# Shaping a minibinder against a DUF4259 protein

Our target is a DUF4259 domain-containing protein from Pseudomonadota.

Here is its sequence: MGAWSHEPFGNDTACDWAYELENQSDLGYIEATIDRALSEGEEYLEAPEGEEGIAAVEVIAQALGKGTQNDSYTESTLEWVLKVKPVITDELRAKALKFLEVVASENSELLELWCEDGDDSPWLATIESLKTAVSI

And here is our starting minibinder: HLFEFVFTKGMPRRLKRNFTEEEIEEIKEAIEEYLEELLEEGEELSGFYDVYKRISGSIIKVSVSVKRFYDEDEGAYKYRIKLVYFREQ

Structure prediction before any mutation:
Amino acid sequence: MGAWSHEPFGNDTACDWAYELENQSDLGYIEATIDRALSEGEEYLEAPEGEEGIAAVEVIAQALGKGTQNDSYTESTLEWVLKVKPVITDELRAKALKFLEVVASENSELLELWCEDGDDSPWLATIESLKTAVSI
Amino acid sequence: HLFEFVFTKGMPRRLKRNFTEEEIEEIKEAIEEYLEELLEEGEELSGFYDVYKRISGSIIKVSVSVKRFYDEDEGAYKYRIKLVYFREQ
């Protein structure tokens, strides 16, 4: 396992998360993922929960027609979106944006991993793309 | 010496929840040994690597990110190893 890119589905944690999404028929799993990450992020957001939150936000972006990644790793989530046709409320978009602020904050293990020395992190570029994609 | 491990705040805690201190040292040694073998084969270490180690009957996959840097105090190139993830297989 591991990681091979800084894209939302560029690691095994995100892809395992996507595999479980296939068993879901509504937004409950996505919402629970983001809620857990926000709750943990009040103190310290660990990398696995951060990666799952990023994956959940990418699926929200896909449902809005604004997915940021398009390759073999996103096929199953896009199929899920097309099948389920989830309705993304403004409230969920706001929650996704709040998560993206938290995952890029000093309380985030992923920020520690990928942004120790500057602003030109490819990982930060992914986060900014997601913010744009889900912004109201 | 050639390698410098860098840890986030969360990684040491996750390691200690899953492994003894001796096992953590075994994992670090396995990573160093693997990376040394790649260097001896002529590979320039940069990017993501997966290392496998048997611990207490389980195979542990450890994913690391490696970057080369110049250590001005030692006057030599060295490698920073970030532990990114681990999982029992």

Every structure and binding effect we discuss is computed; none is measured.

## The binder's strands and the target's N-terminus

We begin with glutamate in place of the binder's Lys67, and following this substitution the complex is predicted to be less stable. Neither side chain holds a contact with the target from this spot on strand 3. Binder Tyr85 even gains packing against target Ala3 and Asn11, so the contacts don't explain the loss.

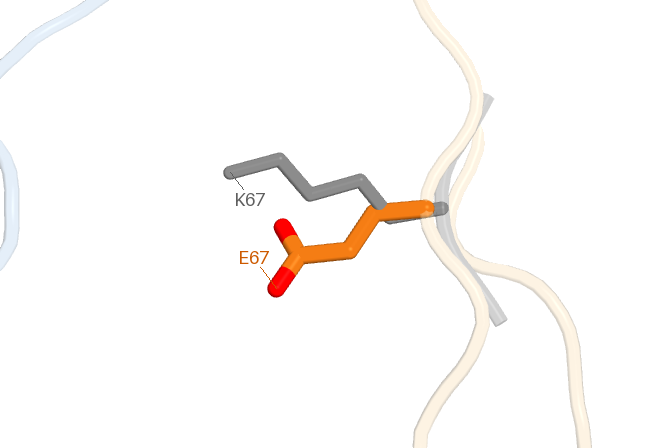
Glutamate in place of Lys67, with no target residue near enough to draw; close-ups show old side chains in gray, new ones in orange and target residues in blue. In every panel, a dashed line is a polar contact in that particular model; the discussion ignores those that don't recur across predictions.

With arginine in place of Lys61, also on strand 3, the binder is expected to grip the target about the same. Arginine gives up a hydrogen bond to the backbone of target Met1, but still rests against that residue and pairs with Asp12. Preserving the positive charge may be enough. We keep the starting design.

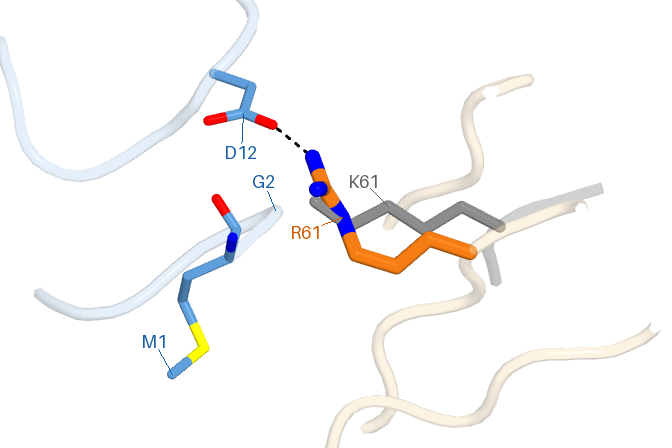
Arginine in place of Lys61, beside target Met1, Gly2 and Asp12.

Introduced together, tyrosine in place of Phe48 and threonine in place of Lys82 are a predicted setback for binding. On strand 2, phenylalanine lies against target Ala3, Trp4 and Trp114, while tyrosine retains only Trp114. On strand 4, the short, neutral threonine loses lysine's salt bridge to target Glu116 and its hydrogen bond to the Leu113 backbone. Either substitution could be responsible.

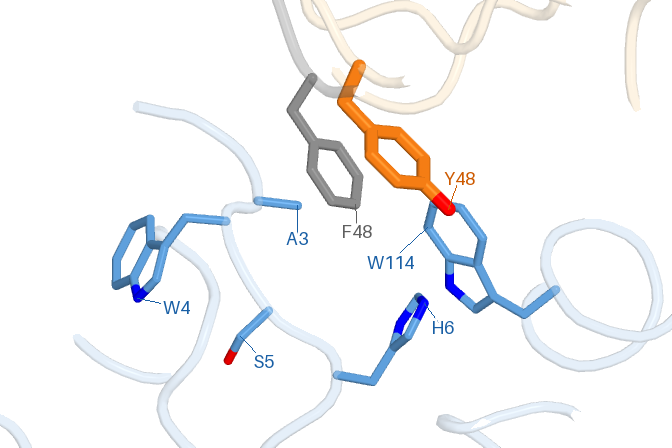
Tyrosine in place of Phe48, with target Ala3 through His6 and Trp114.

The design with valine in place of Tyr52 and asparagine in place of Arg87 is predicted to bind less avidly than the best design so far. Position 52, on strand 2, makes no lasting contact either way. Uncharged asparagine forfeits strand 4's salt bridge to target Asp16, and binder Lys61 lets go of target Met1. The missing charge is plausibly involved, but we can't separate the substitutions.

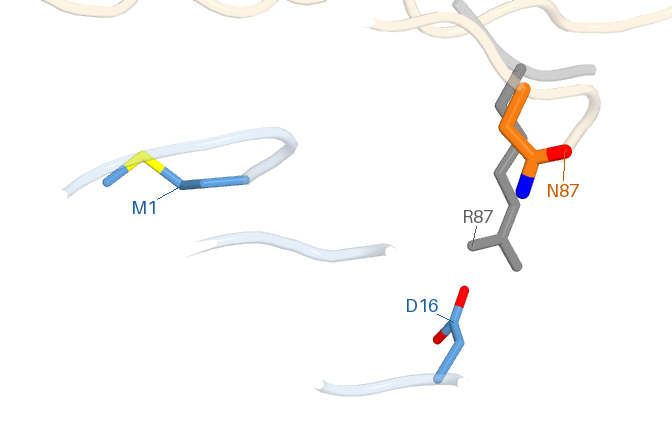
Asparagine in place of Arg87, with target Met1 and Asp16.

## Around the target's Trp114 and Asp12

Now we put tyrosine in place of Ser65, on strand 3, and the modelled complex is far more stable. Both residues touch target Trp114, but an aromatic ring presumably covers much more of the tryptophan than little serine can. Binder Phe48 also reaches target Ser5, and binder Ser63 gains a hydrogen bond to the target's Ala3 backbone, although our Lys61 releases target Met1. This becomes the best design so far, and we carry Tyr65 forward.

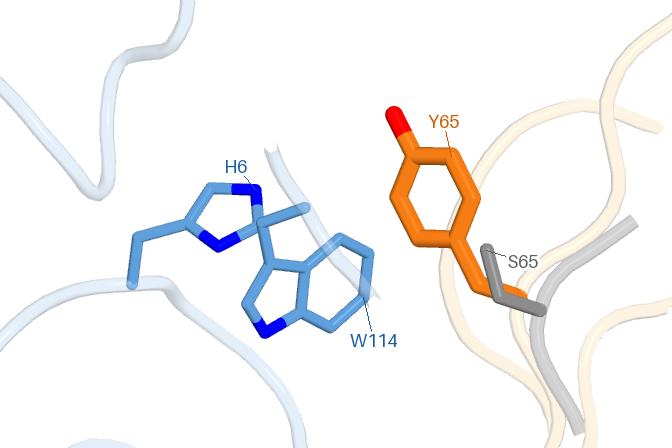
Tyrosine in place of Ser65, beside target His6 and Trp114.

With arginine in place of Lys61 on this new background, the predicted grip is about the same. Packing against target Gly2 goes, while the salt bridge to Asp12 stays. Again, either positive side chain seems to serve, and we retain lysine.

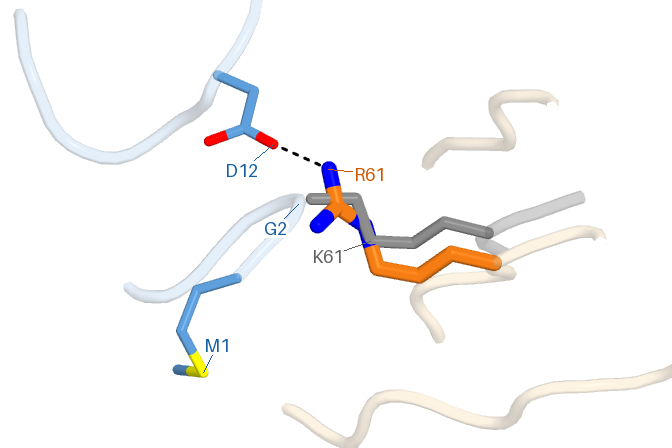
Arginine in place of Lys61, near target Met1, Gly2 and Asp12.

Glycine in place of Ser46, introduced with threonine in place of Leu83, is a large setback for computed binding. Ser46 sits in a loop without a regular target partner, and Leu83, on strand 4, only grazes target Leu113. The new design can't be placed reliably on the target, so we have no contacts to compare. A looser loop or a less hydrophobic strand might unsettle the binder's own fold.

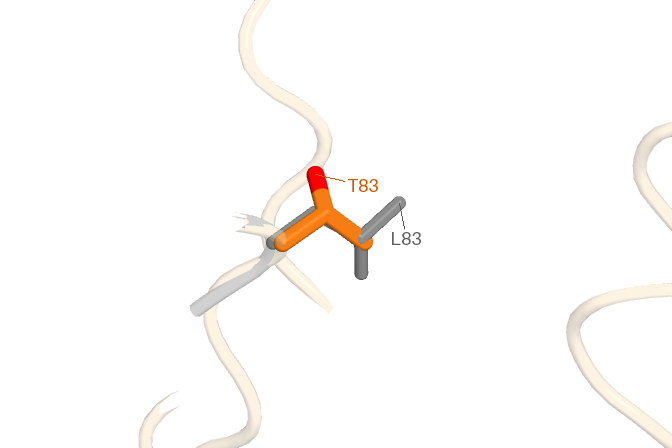
Threonine in place of Leu83, overlaid on the earlier pose, with no target residue near enough to draw.

The variant with isoleucine in place of Val84 is expected to bind less avidly than the best design so far. This strand 4 position still nestles against target Leu113 and Trp114, and now reaches Ala3 too. Notice that an added contact needn't help: perhaps the extra carbon crowds a space that valine already fills.

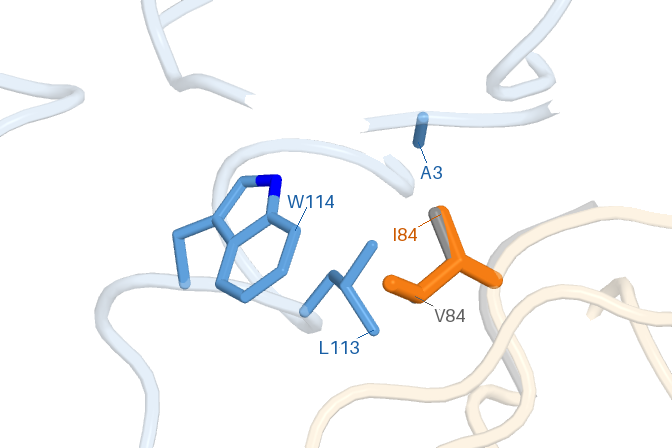
Isoleucine in place of Val84, among target Ala3, Leu113 and Trp114.

Following a pair of substitutions, asparagine in place of Tyr65 and lysine in place of Leu83, the complex is predicted to be much less stable. Asparagine no longer engages target Trp114. Lys83 hydrogen-bonds to the backbone of target Leu113, but the binder's neighbouring Lys82 loses its own bond there. Removing the ring is a reasonable suspect, though the new charge could also hurt.

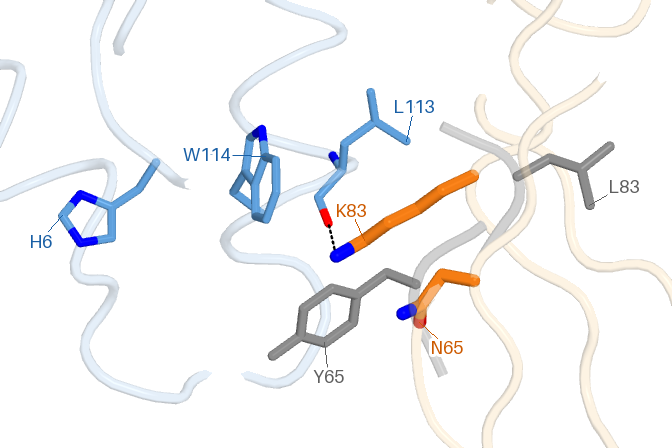
Asparagine in place of Tyr65 and lysine in place of Leu83, with target His6, Leu113 and Trp114.

## Helix 1 and the face of the sheet

With lysine in place of Gly10 and leucine in place of Tyr65, the binder is expected to grip far worse. Beforehand, Gly10 in helix 1 hydrogen-bonds through its backbone to target Tyr44, and our Tyr65 leans on target Trp114. Afterwards, there is no trustworthy pose to inspect. Lysine may not fit where glycine does, or leucine may be a poor stand-in for a flat ring.

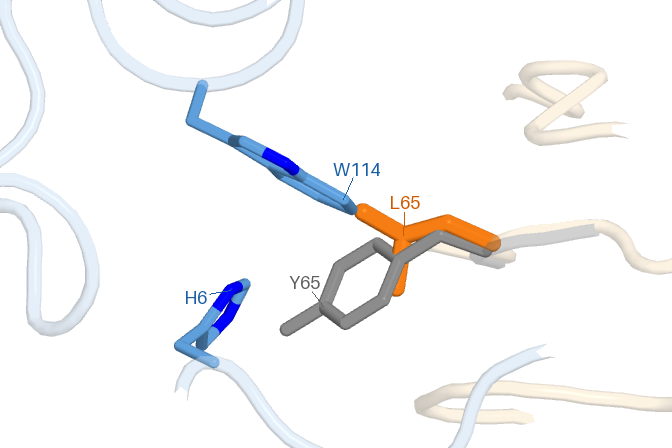
Leucine in place of Tyr65, overlaid on the earlier pose beside target His6 and Trp114.

Introduced into this binder, valine in place of Met11 and tyrosine in place of Phe48 are a setback for predicted binding. Position 11 keeps its backbone hydrogen bond to target Glu109. Tyrosine keeps all of phenylalanine's packing and adds a hydrogen bond to target His6, so the contacts offer no explanation. Burying a hydroxyl, or putting branched valine in a helix, may carry a cost.

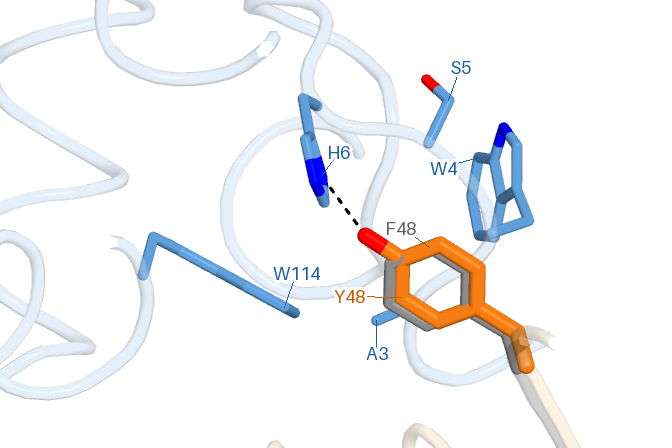
Tyrosine in place of Phe48, against target Ala3 through His6 and Trp114.

The design with lysine in place of Arg80 is predicted to bind about as well as the best design so far. From strand 4, arginine finds no steady partner, and lysine merely brushes target Asp117. Little changes at the interface, and we don't adopt this design.

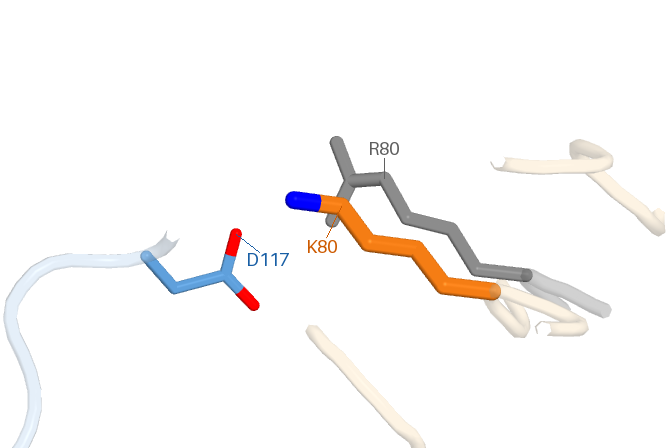
Lysine in place of Arg80, near target Asp117.

Once we put aspartate in place of Tyr65 and glutamate in place of Lys67, the computed complex is far less stable. Neither acid holds on to the target. Position 65 loses target Trp114, and binder Phe48 slips off target Ala3 and Trp4. Besides removing a ring, we are adding negative charge opposite an acidic protein, and both may contribute.

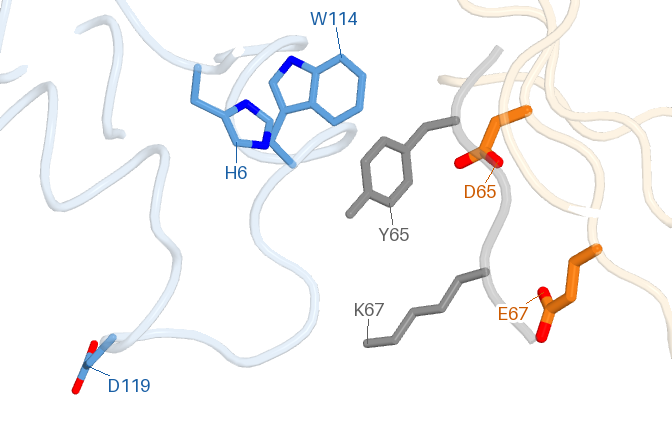
Aspartate in place of Tyr65 and glutamate in place of Lys67, with target His6, Trp114 and Asp119.

With lysine in place of Arg13 and valine in place of Phe48, the modelled grip is much worse. In helix 1, we lose only glancing contacts with target Tyr44 and Glu46 at position 13, though binder Met11 also gives up its hydrogen bond to target Glu109. On strand 2, phenylalanine spans target Ala3 through His6 and Trp114, whereas valine touches just Met1, and binder Ser63 shifts its hydrogen bond from target Ala3 to Gly2. The lost ring looks the likelier cause, though it isn't tested alone.

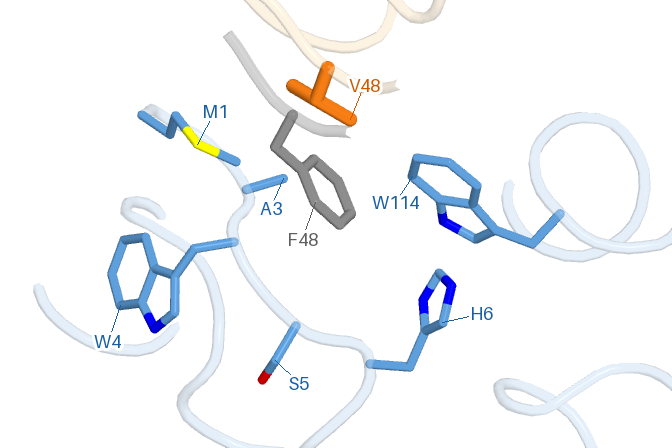
Valine in place of Phe48, with target Met1, Ala3 through His6 and Trp114.

## The target's acidic side chains and Met1

Introduced by itself, serine in place of Arg14 is a large predicted setback for binding. From helix 1, arginine forms salt bridges with target Glu46 and Glu109 and lies against target Pro48. Serine only skims Glu46. Because this is a single substitution, the loss belongs to this position, which probably needs both reach and positive charge.

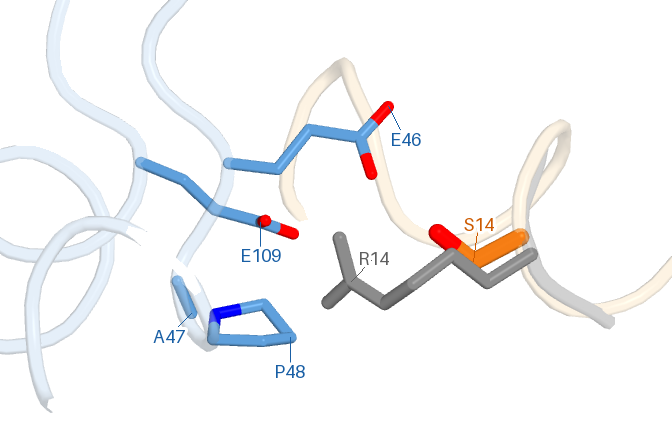
Serine in place of Arg14, facing target Glu46, Ala47, Pro48 and Glu109.

The variant with valine in place of Arg13 and leucine in place of Asp50 is expected to bind less avidly than the best design so far. Leucine, on strand 2, meets target Met1 just as aspartate does, while valine drops the faint contacts with target Tyr44 and Glu46. Those small differences don't clearly account for the result.

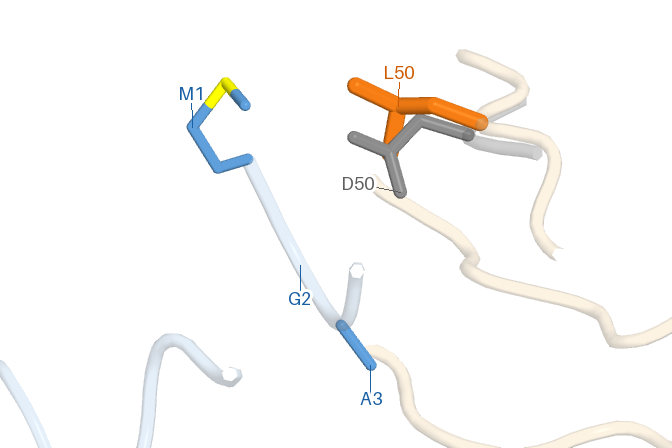
Leucine in place of Asp50, beside target Met1, Gly2 and Ala3.

Next come asparagine in place of Met11 and tyrosine in place of Lys67, and the complex is predicted to be far less stable. The binder adopts a different pose. Position 11 trades its backbone hydrogen bond to target Glu109 for a light touch on Asp16, while our Tyr67 packs against target Glu20 and hydrogen-bonds to it. Apparently the new contacts don't make up for the old arrangement.

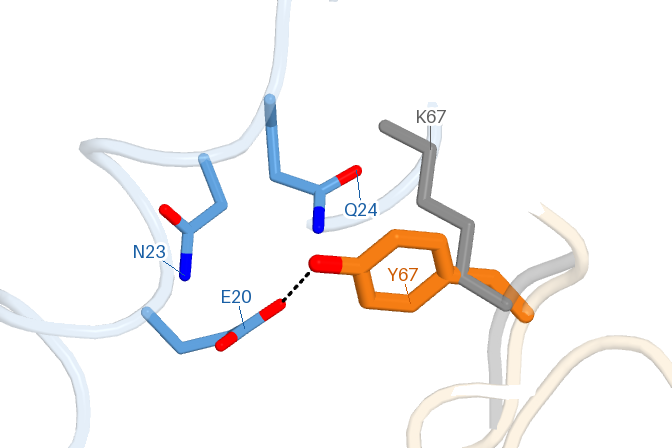
Tyrosine in place of Lys67, with the old binder overlaid on the new pose near target Glu20, Asn23 and Gln24.

With isoleucine in place of Pro12 and lysine in place of Arg80, the binder is predicted to grip better, and we keep both. Lys80 now forms a salt bridge with target Asp117, although binder Arg17 loses its bridge to target Glu46 and binder Lys9 stops packing against target Glu112. Neither residue at position 12 holds a target contact. Recall that Lys80 alone is predicted to be neutral, so isoleucine seems to help indirectly, perhaps by letting helix 1 settle differently. We don't know whether it would help without the lysine.

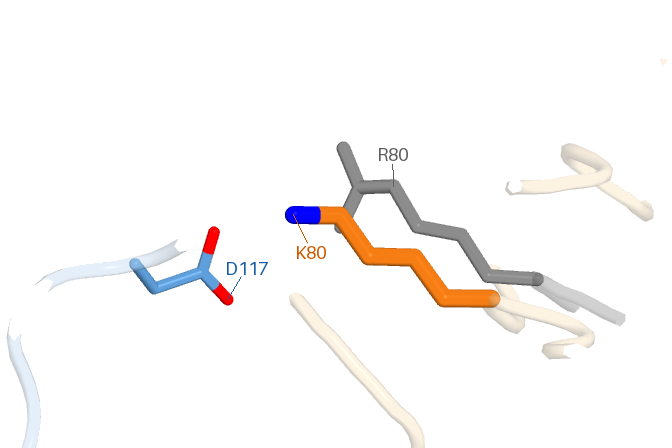
Lysine in place of Arg80, beside target Asp117.

## The interface as a whole

Our best design overall carries Ile12, Tyr65 and Lys80. It is predicted to bind far better than the start, with a confidently modelled interface.

Here is its sequence: HLFEFVFTKGMIRRLKRNFTEEEIEEIKEAIEEYLEELLEEGEELSGFYDVYKRISGSIIKVSVYVKRFYDEDEGAYKYKIKLVYFREQ

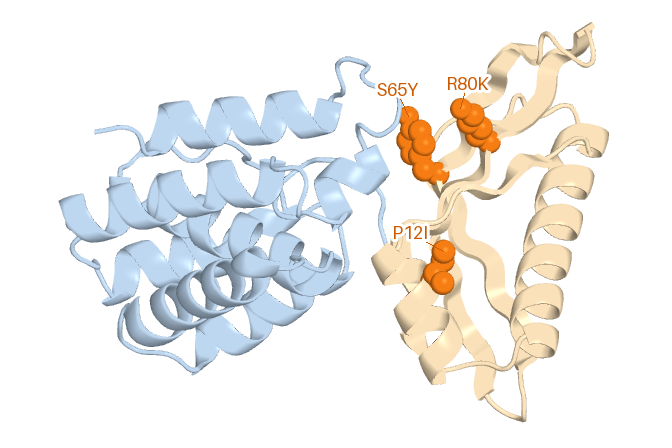
The final complex, with the target in pale blue, the binder in pale orange and the substituted side chains as orange spheres.

So what does this target want? The predictions favor a hydrophobic cluster around its Trp114, made of aromatic rings at binder positions 48 and 65 and a compact valine at 84. Binder Phe48 also covers the target's N-terminal stretch, where binder Ser63 supplies a hydrogen bond.

Around that cluster, they favor long, positive side chains facing the target's acids: Arg14 for target Glu46 and Glu109, lysine or arginine at 61 for target Asp12, and Arg87 for target Asp12 and Asp16. Lys80, accompanied by Ile12, pairs with target Asp117. Hydrogen bonds from binder Lys82 and the start of helix 1 complete the fit.

The predictions argue against shrinking Arg14, enlarging Val84 to isoleucine or putting glutamate at 67. On the less direct evidence of paired substitutions, they also favor keeping both rings, preferring phenylalanine to tyrosine at 48, and leaving Gly10, Met11 and Leu83 alone.